Q: What surface does the nanobody cover on this target, a bacterial cyclase or possibly one domain of it?
Target: MATAIIEHWLEDYDRWLKVYTEHGPARVAAGMAGATVNQDVNDPNHAYVIKKDADLAAFKAFMDNPELKELMQAAGVKDIRVHIIGEGSVHDG
Starting nanobody: QVQLQESGGGLVQAGGSLRLSCAASGSVSNIAYWGWYRQAPGKQREFVAISLKSAEVYAGSVKGRFTISRDNAKNTVYLQMNSLEPEDTAVYYCNVPVGGTLYWGQGTQVTVSA

Predicted starting complex, target first:
């Protein structure tokens, strides 16, 4: 399990969000549900999709689907950047 | 439970047209996503078209020739296939994701002769 963080640079956040939410059932079926969508505080068209506890094989299979490129284009995605990081740990006193 | 039934396949000459239908029945409501895929002999299943409420997307090989549409009252999705080519020969499948499960139809054969 890992945390996936996908930065998105968007033409228009509201247009992208409509396509993203409508595509949601496909994410549920692929085991990729439960991600949060987080906008940069200074740029509403720079968003971070964060999926904790991602199964890496399922994530790779989902991201490699050829329809995703067409959906991103329709949603106005200009670019993405993918980060795969380990599970977090708590360090407090 | 969701059941999907494709229909409208058949044999057609190159340059011709077919309209495929996929009807969903069972425990269905407010389907947000419909997909069409196809599989030719010896090839992997490939994406053809997806209908969302606010967008339709197509594989590059079918853009301008195929049109996906839906009738929400009938829980049915259509694929209008124009200017058919022999390379479009395949079994065509529809799918819908409902309740965390991806449902597939049994497929309908489309054969395009030269």

A: It covers a mostly helical patch formed by two stretches of the target, K18 to A29 and N65 to A74. The glutamates E22, E67 and E70 lie among nonpolar residues such as V19, P25, A26 and L71. Numbering is sequential along each chain, with no antibody scheme. All structures and binding outcomes here come from modelling the complex, and none is measured.

Q: The starting nanobody is the incumbent, the best design so far, against which each candidate is compared. What does K53P in its CDR2 do?

A: Predicted affinity falls. K53 rests against target E22 and hydrogen bonds to it through the backbone, whereas proline only grazes E22 and the binder sits differently. Proline has no backbone NH to donate, which probably explains the lost bond.

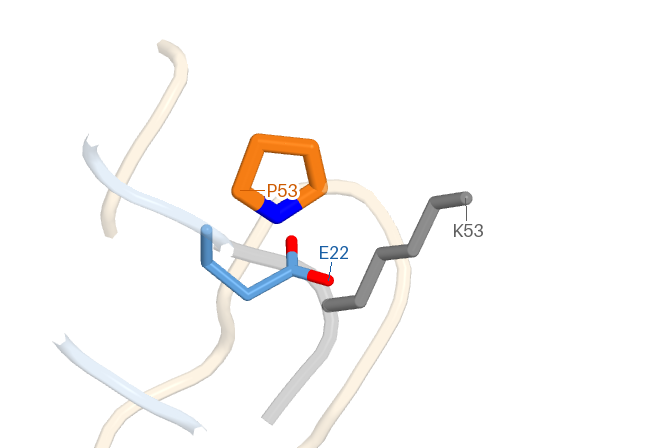
K53P beside target E22, with the old side chain in gray, the new one in orange and target residues in blue. In every panel, a dashed line is a polar contact in that particular model; the discussion ignores those that don't recur across predictions.

Q: What about I50V, also in CDR2?

A: It is predicted to weaken binding greatly. I50 lies against target E67, and with valine no reliable pose emerges. Removing one carbon may loosen the fit in this setting.

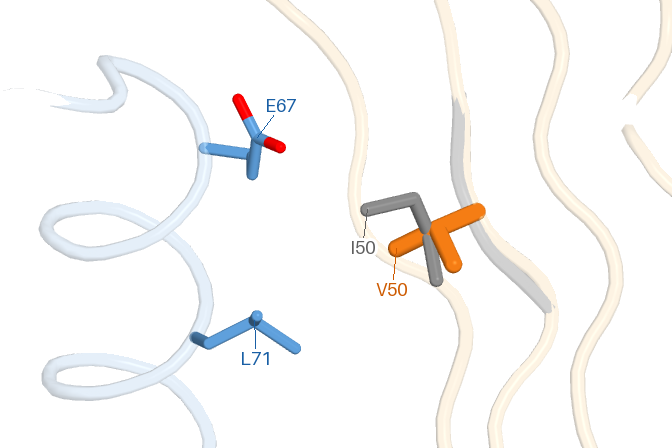
I50V overlaid on the earlier pose, with target E67 and L71.

Q: And S54R/V57I, both in CDR2?

A: Predicted affinity falls sharply, and the complex cannot be modelled with confidence. Binder S54 hydrogen bonds to target E22, while V57 nestles against target E70 and L71. Both replacements add bulk, but this pair cannot show which is responsible.

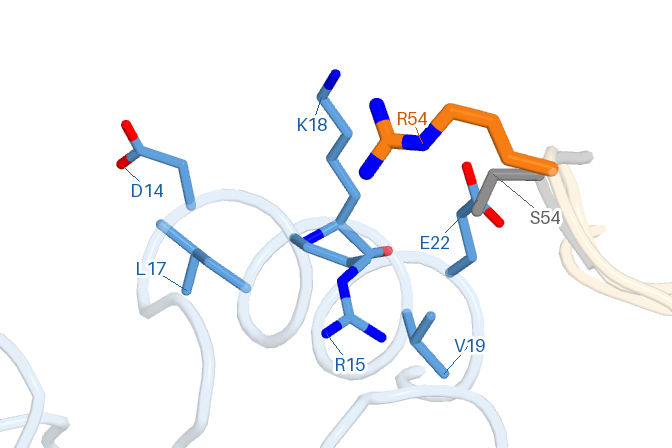
S54R overlaid on the earlier pose, with target residues including R15, K18 and E22.

Q: How does K53S/P97Y, spanning CDR2 and CDR3, fare?

A: It is predicted to weaken binding severely, leaving no dependable pose. Serine shortens the side chain lying against target E22, and tyrosine replaces a compact ring that fits against target P25 and A26. Either could disturb the fit.

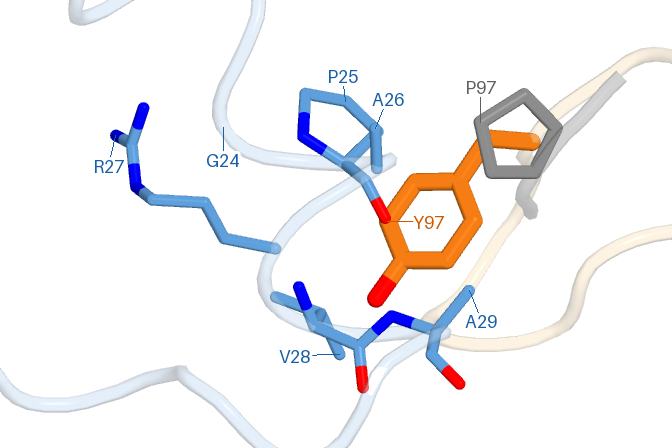
P97Y overlaid on the earlier pose, with target G24 through A29.

Q: What happens with Y58K in CDR2?

A: Predicted affinity drops steeply, and the binder's placement becomes uncertain. Y58 only brushes target E70, so its contacts do not explain this. The aromatic ring may support the nanobody's own structure.

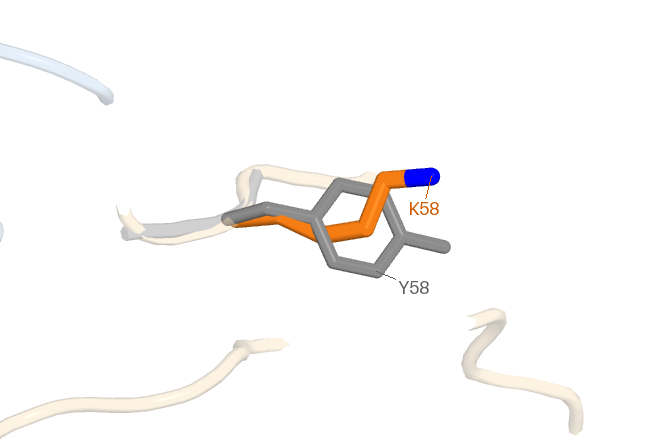
Y58K overlaid on the earlier pose, with no target residue near enough to draw.

Q: And L52R, in the same loop?

A: Predicted binding is much weaker. L52 presses against target E22, so a positive charge might seem suitable, yet arginine yields no convincing pose. A long, charged side chain may fit poorly where leucine sits.

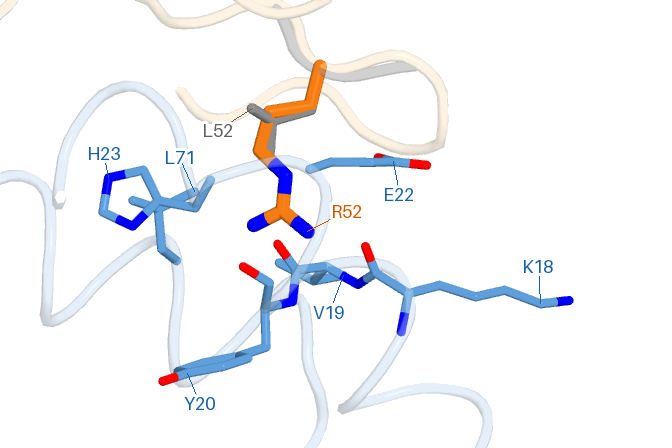
L52R overlaid on the earlier pose, with target residues including V19, E22, H23 and L71.

Q: What does Y33I do in CDR1?

A: Predicted affinity falls a long way. The tyrosine lies against target H23 and A26, and with isoleucine the pose is no longer trustworthy. Isoleucine lacks both the flat ring and the hydroxyl, so it probably cannot cover the same surface.

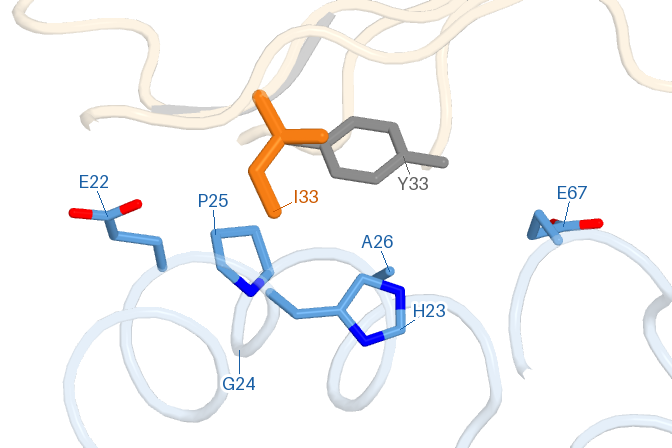
Y33I overlaid on the earlier pose, with target residues including H23, A26 and E67.

Q: What about S54R by itself?

A: This too is predicted to weaken binding greatly, with no reliable pose. Serine engages target E22 through both backbone and side chain, a short-range arrangement that arginine probably cannot reproduce. S54R is thus enough to account for the earlier pair's result, leaving the effect of V57I unknown.

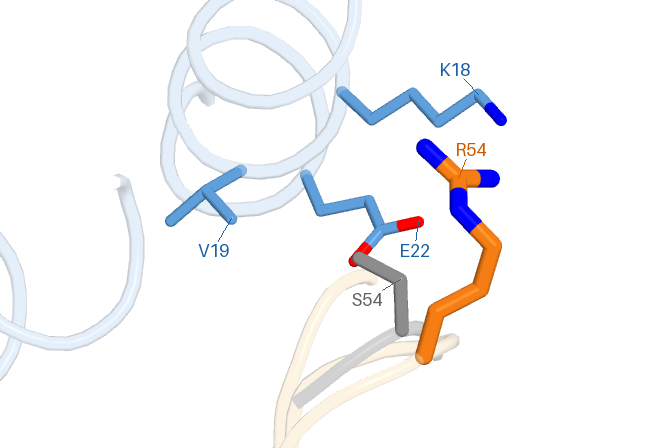
S54R overlaid on the earlier pose, with target K18, V19 and E22.

Q: How about A55M/G100A, in CDR2 and CDR3?

A: Predicted affinity falls heavily, and no clear pose remains. Binder A55 only skims target E22, and G100 skims target V28 and A29. Such light contacts say little about the cause, though both mutations add bulk.

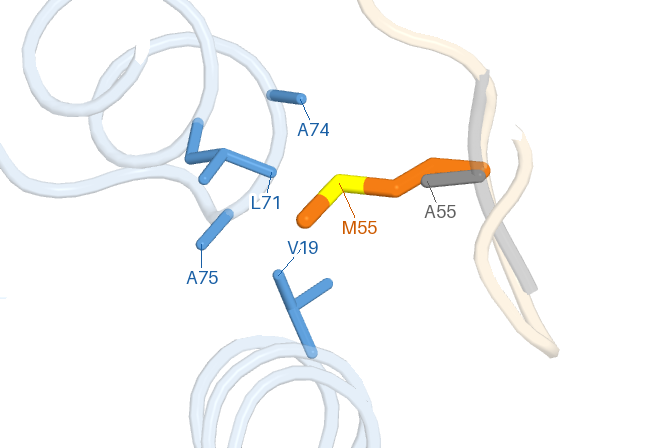
A55M overlaid on the earlier pose, with target V19, L71, A74 and A75.

Q: And A55G/G100N at the same positions?

A: Predicted binding is again far weaker, with the placement unresolved. Glycine makes CDR2 more flexible near target E22, while asparagine restricts CDR3 near target V28 and A29. Loop shape may matter, but neither mutation is isolated.

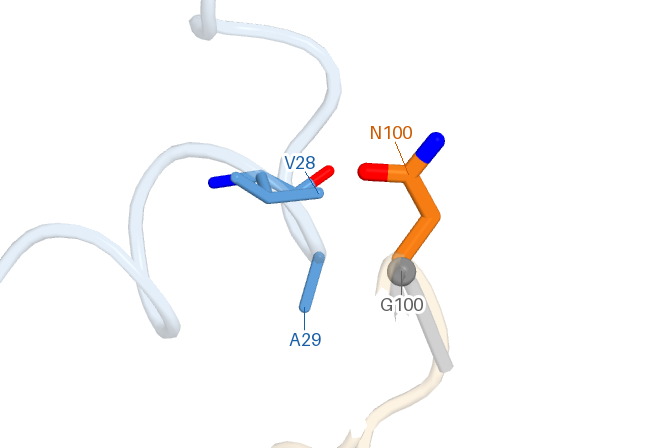
G100N overlaid on the earlier pose, with target V28 and A29.

Q: What comes of A55W/T101L, again in CDR2 and CDR3?

A: Predicted affinity plunges, and no credible pose is found. Tryptophan is far larger than the alanine beside target E22, and leucine replaces a threonine that just reaches target A29. Crowding is plausible, although every change at binder position 55 comes with a second mutation.

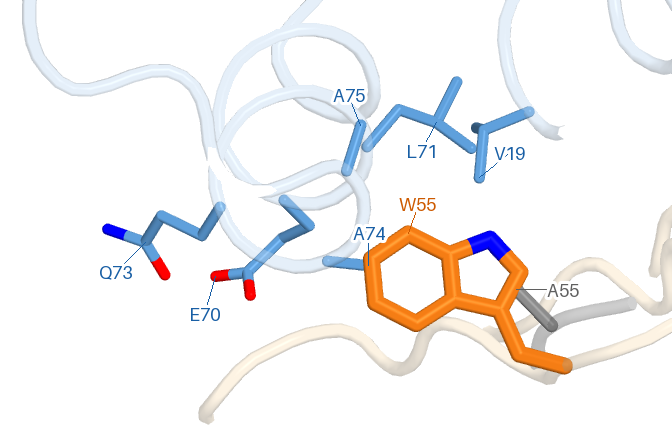
A55W overlaid on the earlier pose, with target residues including V19, L71 and A74.

Q: What about L102D in CDR3?

A: It is predicted to weaken binding substantially, leaving the pose in doubt. L102 has only a glancing contact with target A29, which does not explain the loss. Added negative charge may be unwelcome near this acidic patch.

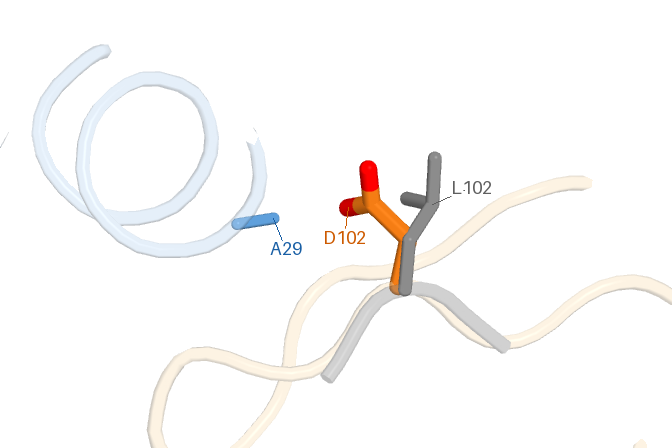
L102D overlaid on the earlier pose, with target A29.

Q: And A32L/L52I, in CDR1 and CDR2?

A: Predicted affinity falls sharply, without a dependable pose. Binder A32 is at the fringe of target E22, and L52 lies firmly against it. Extra bulk at the first or altered branching at the second could upset that fit.

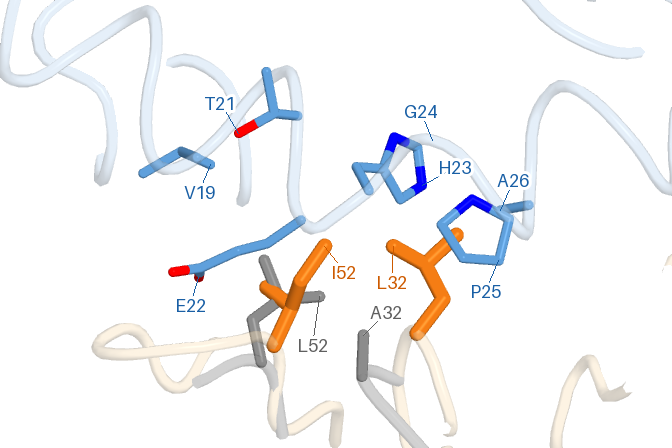
L52I and A32L overlaid on the earlier pose, with target V19 and T21 through A26.

Q: What does L52F do alone?

A: It is predicted to weaken binding greatly, and the pose is again uncertain. Phenylalanine keeps the nonpolar character but puts a rigid ring where leucine meets target E22. Together with L52R, this suggests there is little room for larger side chains.

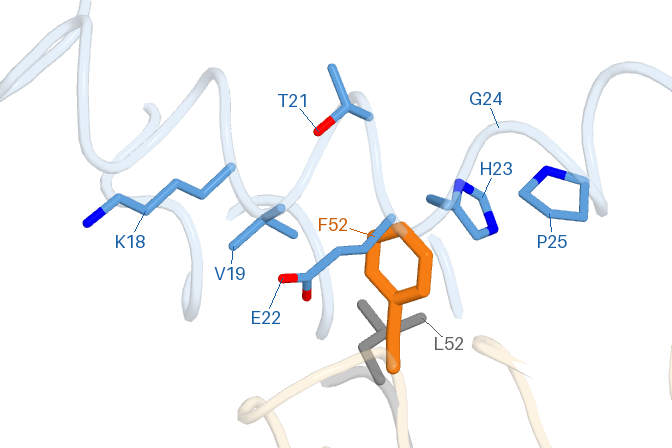
L52F overlaid on the earlier pose, with target residues including V19, E22 and H23.

Q: How does V57A in CDR2 fare?

A: Predicted affinity rises greatly, and this candidate becomes the incumbent. Alanine keeps valine's contacts with target E70 and L71. Elsewhere, binder A32 and Y33 now meet target P25 and L52 reaches target V19, while P97 loses target A26. The smaller side chain probably lets the nanobody settle more comfortably against the helices.

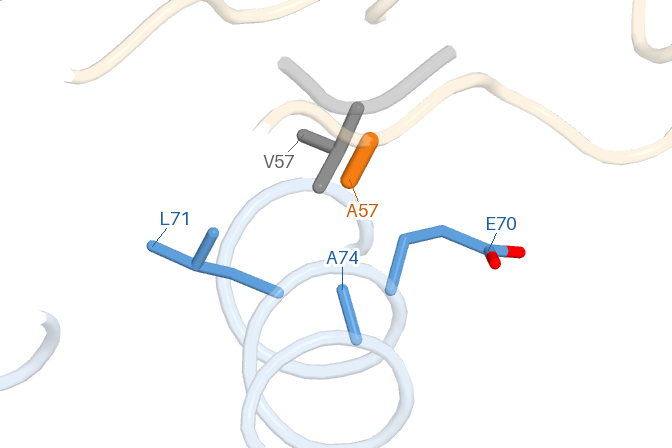
V57A with target E70, L71 and A74.

Q: With A57 in place, what does I50V do?

A: Predicted affinity falls far below the incumbent's. As before, shortening the isoleucine that lies against target E67 leaves no reliable pose, so A57 alone does not accommodate the valine.

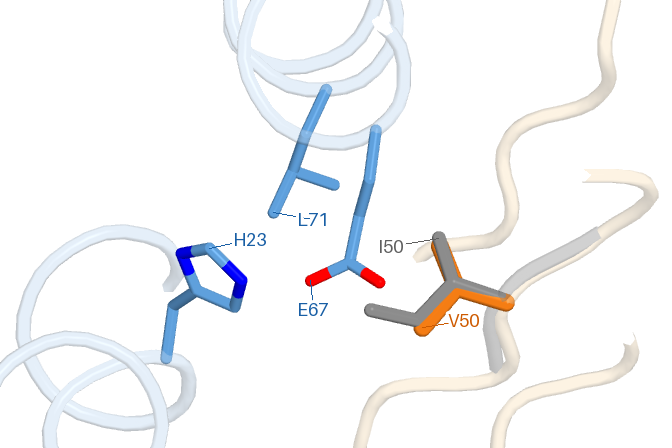
I50V overlaid on the earlier pose, with target H23, E67 and L71.

Q: And K53P on this incumbent?

A: It is predicted to weaken binding greatly. Proline rests against target E22, but the backbone hydrogen bond disappears and the pose shifts. Binder A32 and Y33 lose target P25, and A57 loses target L71. Both proline candidates suggest that this bond helps position the whole nanobody.

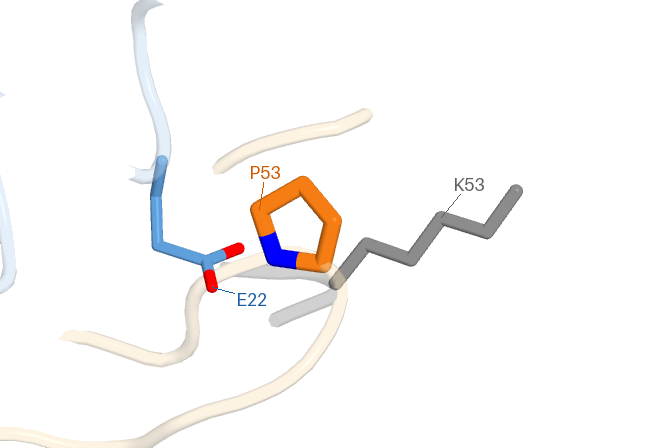
K53P with target E22, the old binder overlaid on the new pose.

Q: What about I50V/G100K, in CDR2 and CDR3?

A: The pair is predicted to strengthen binding, and it becomes the incumbent. V50 keeps the contact with target E67 and adds L71. Binder Y33 now lies against E67 and hydrogen bonds to it, and framework Y37 gains a hydrogen bond to target N65. In exchange, binder A32 and Y33 leave target P25, and L52 leaves target V19.

Since I50V alone lowers predicted affinity on the same background, G100K makes the difference. Yet K100 only grazes target V28 and A29, so its contacts do not say why. Its charge may suit the acidic surface, or it may reshape CDR3. No candidate carries G100K without V50.

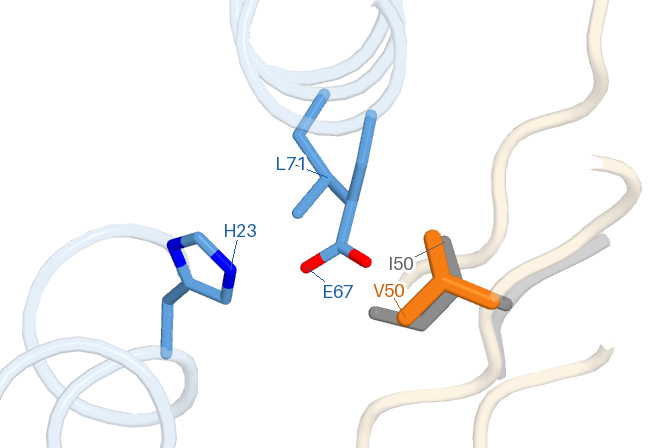
I50V with target H23, E67 and L71.

Q: What does V50T do from there?

A: Predicted affinity falls steeply. Threonine stays against target E67 and even hydrogen bonds to it, but loses the contact with target L71. As threonine and valine are similar in size, the likely cost is placing a hydroxyl where nonpolar packing serves better.

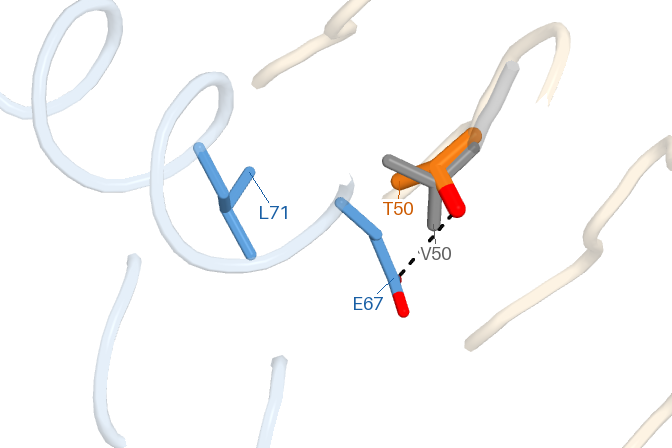
V50T with target E67 and L71.

Q: Which design is best overall?

A: The one carrying I50V/V57A/G100K. Its interface is modelled with confidence, and its predicted affinity is far above that of the starting nanobody.
Final nanobody: QVQLQESGGGLVQAGGSLRLSCAASGSVSNIAYWGWYRQAPGKQREFVAVSLKSAEAYAGSVKGRFTISRDNAKNTVYLQMNSLEPEDTAVYYCNVPVGKTLYWGQGTQVTVSA

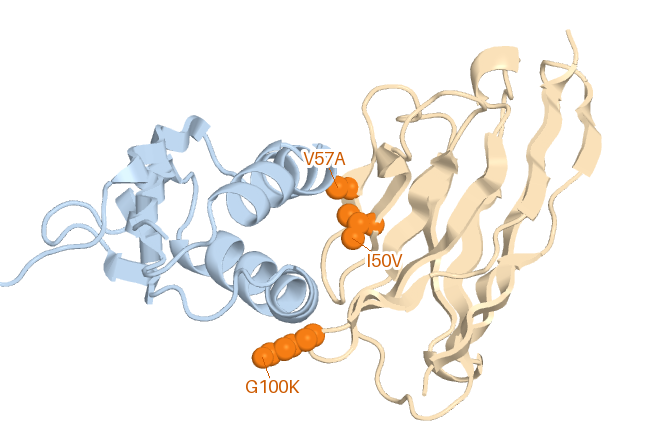
The whole final complex, with the target in pale blue, the binder in pale orange and side chains that differ from the start as orange spheres.

Q: What does this target want from a binder?

A: The predictions favor a close fit around its glutamates. Target E22 takes hydrogen bonds from the backbone of binder K53 and from the small, polar S54. Target E67 takes them from the hydroxyls of binder Y33 and Y37, with Y37 also reaching target N65. Target E70 forms a salt bridge with framework K63, and framework F47 covers target P66, E67 and E70. Binder positions 37, 47 and 63 are never varied, so their importance is inferred from contacts alone.

Between these polar anchors, the predictions favor modest nonpolar side chains on the binder: alanine at 57 against target E70 and L71, leucine at 52 against target E22, H23 and L71, and isoleucine at 50, or valine when paired with K100. Binder A55 meets target V19, while Y33 and P97 cover the region from target H23 to A26.

They disfavor proline at binder position 53, arginine at 52 or 54, phenylalanine at 52 and threonine at 50, as well as Y33I, Y58K and L102D. On this surface, an added positive charge or hydrogen bond appears to be no substitute for a side chain that fits.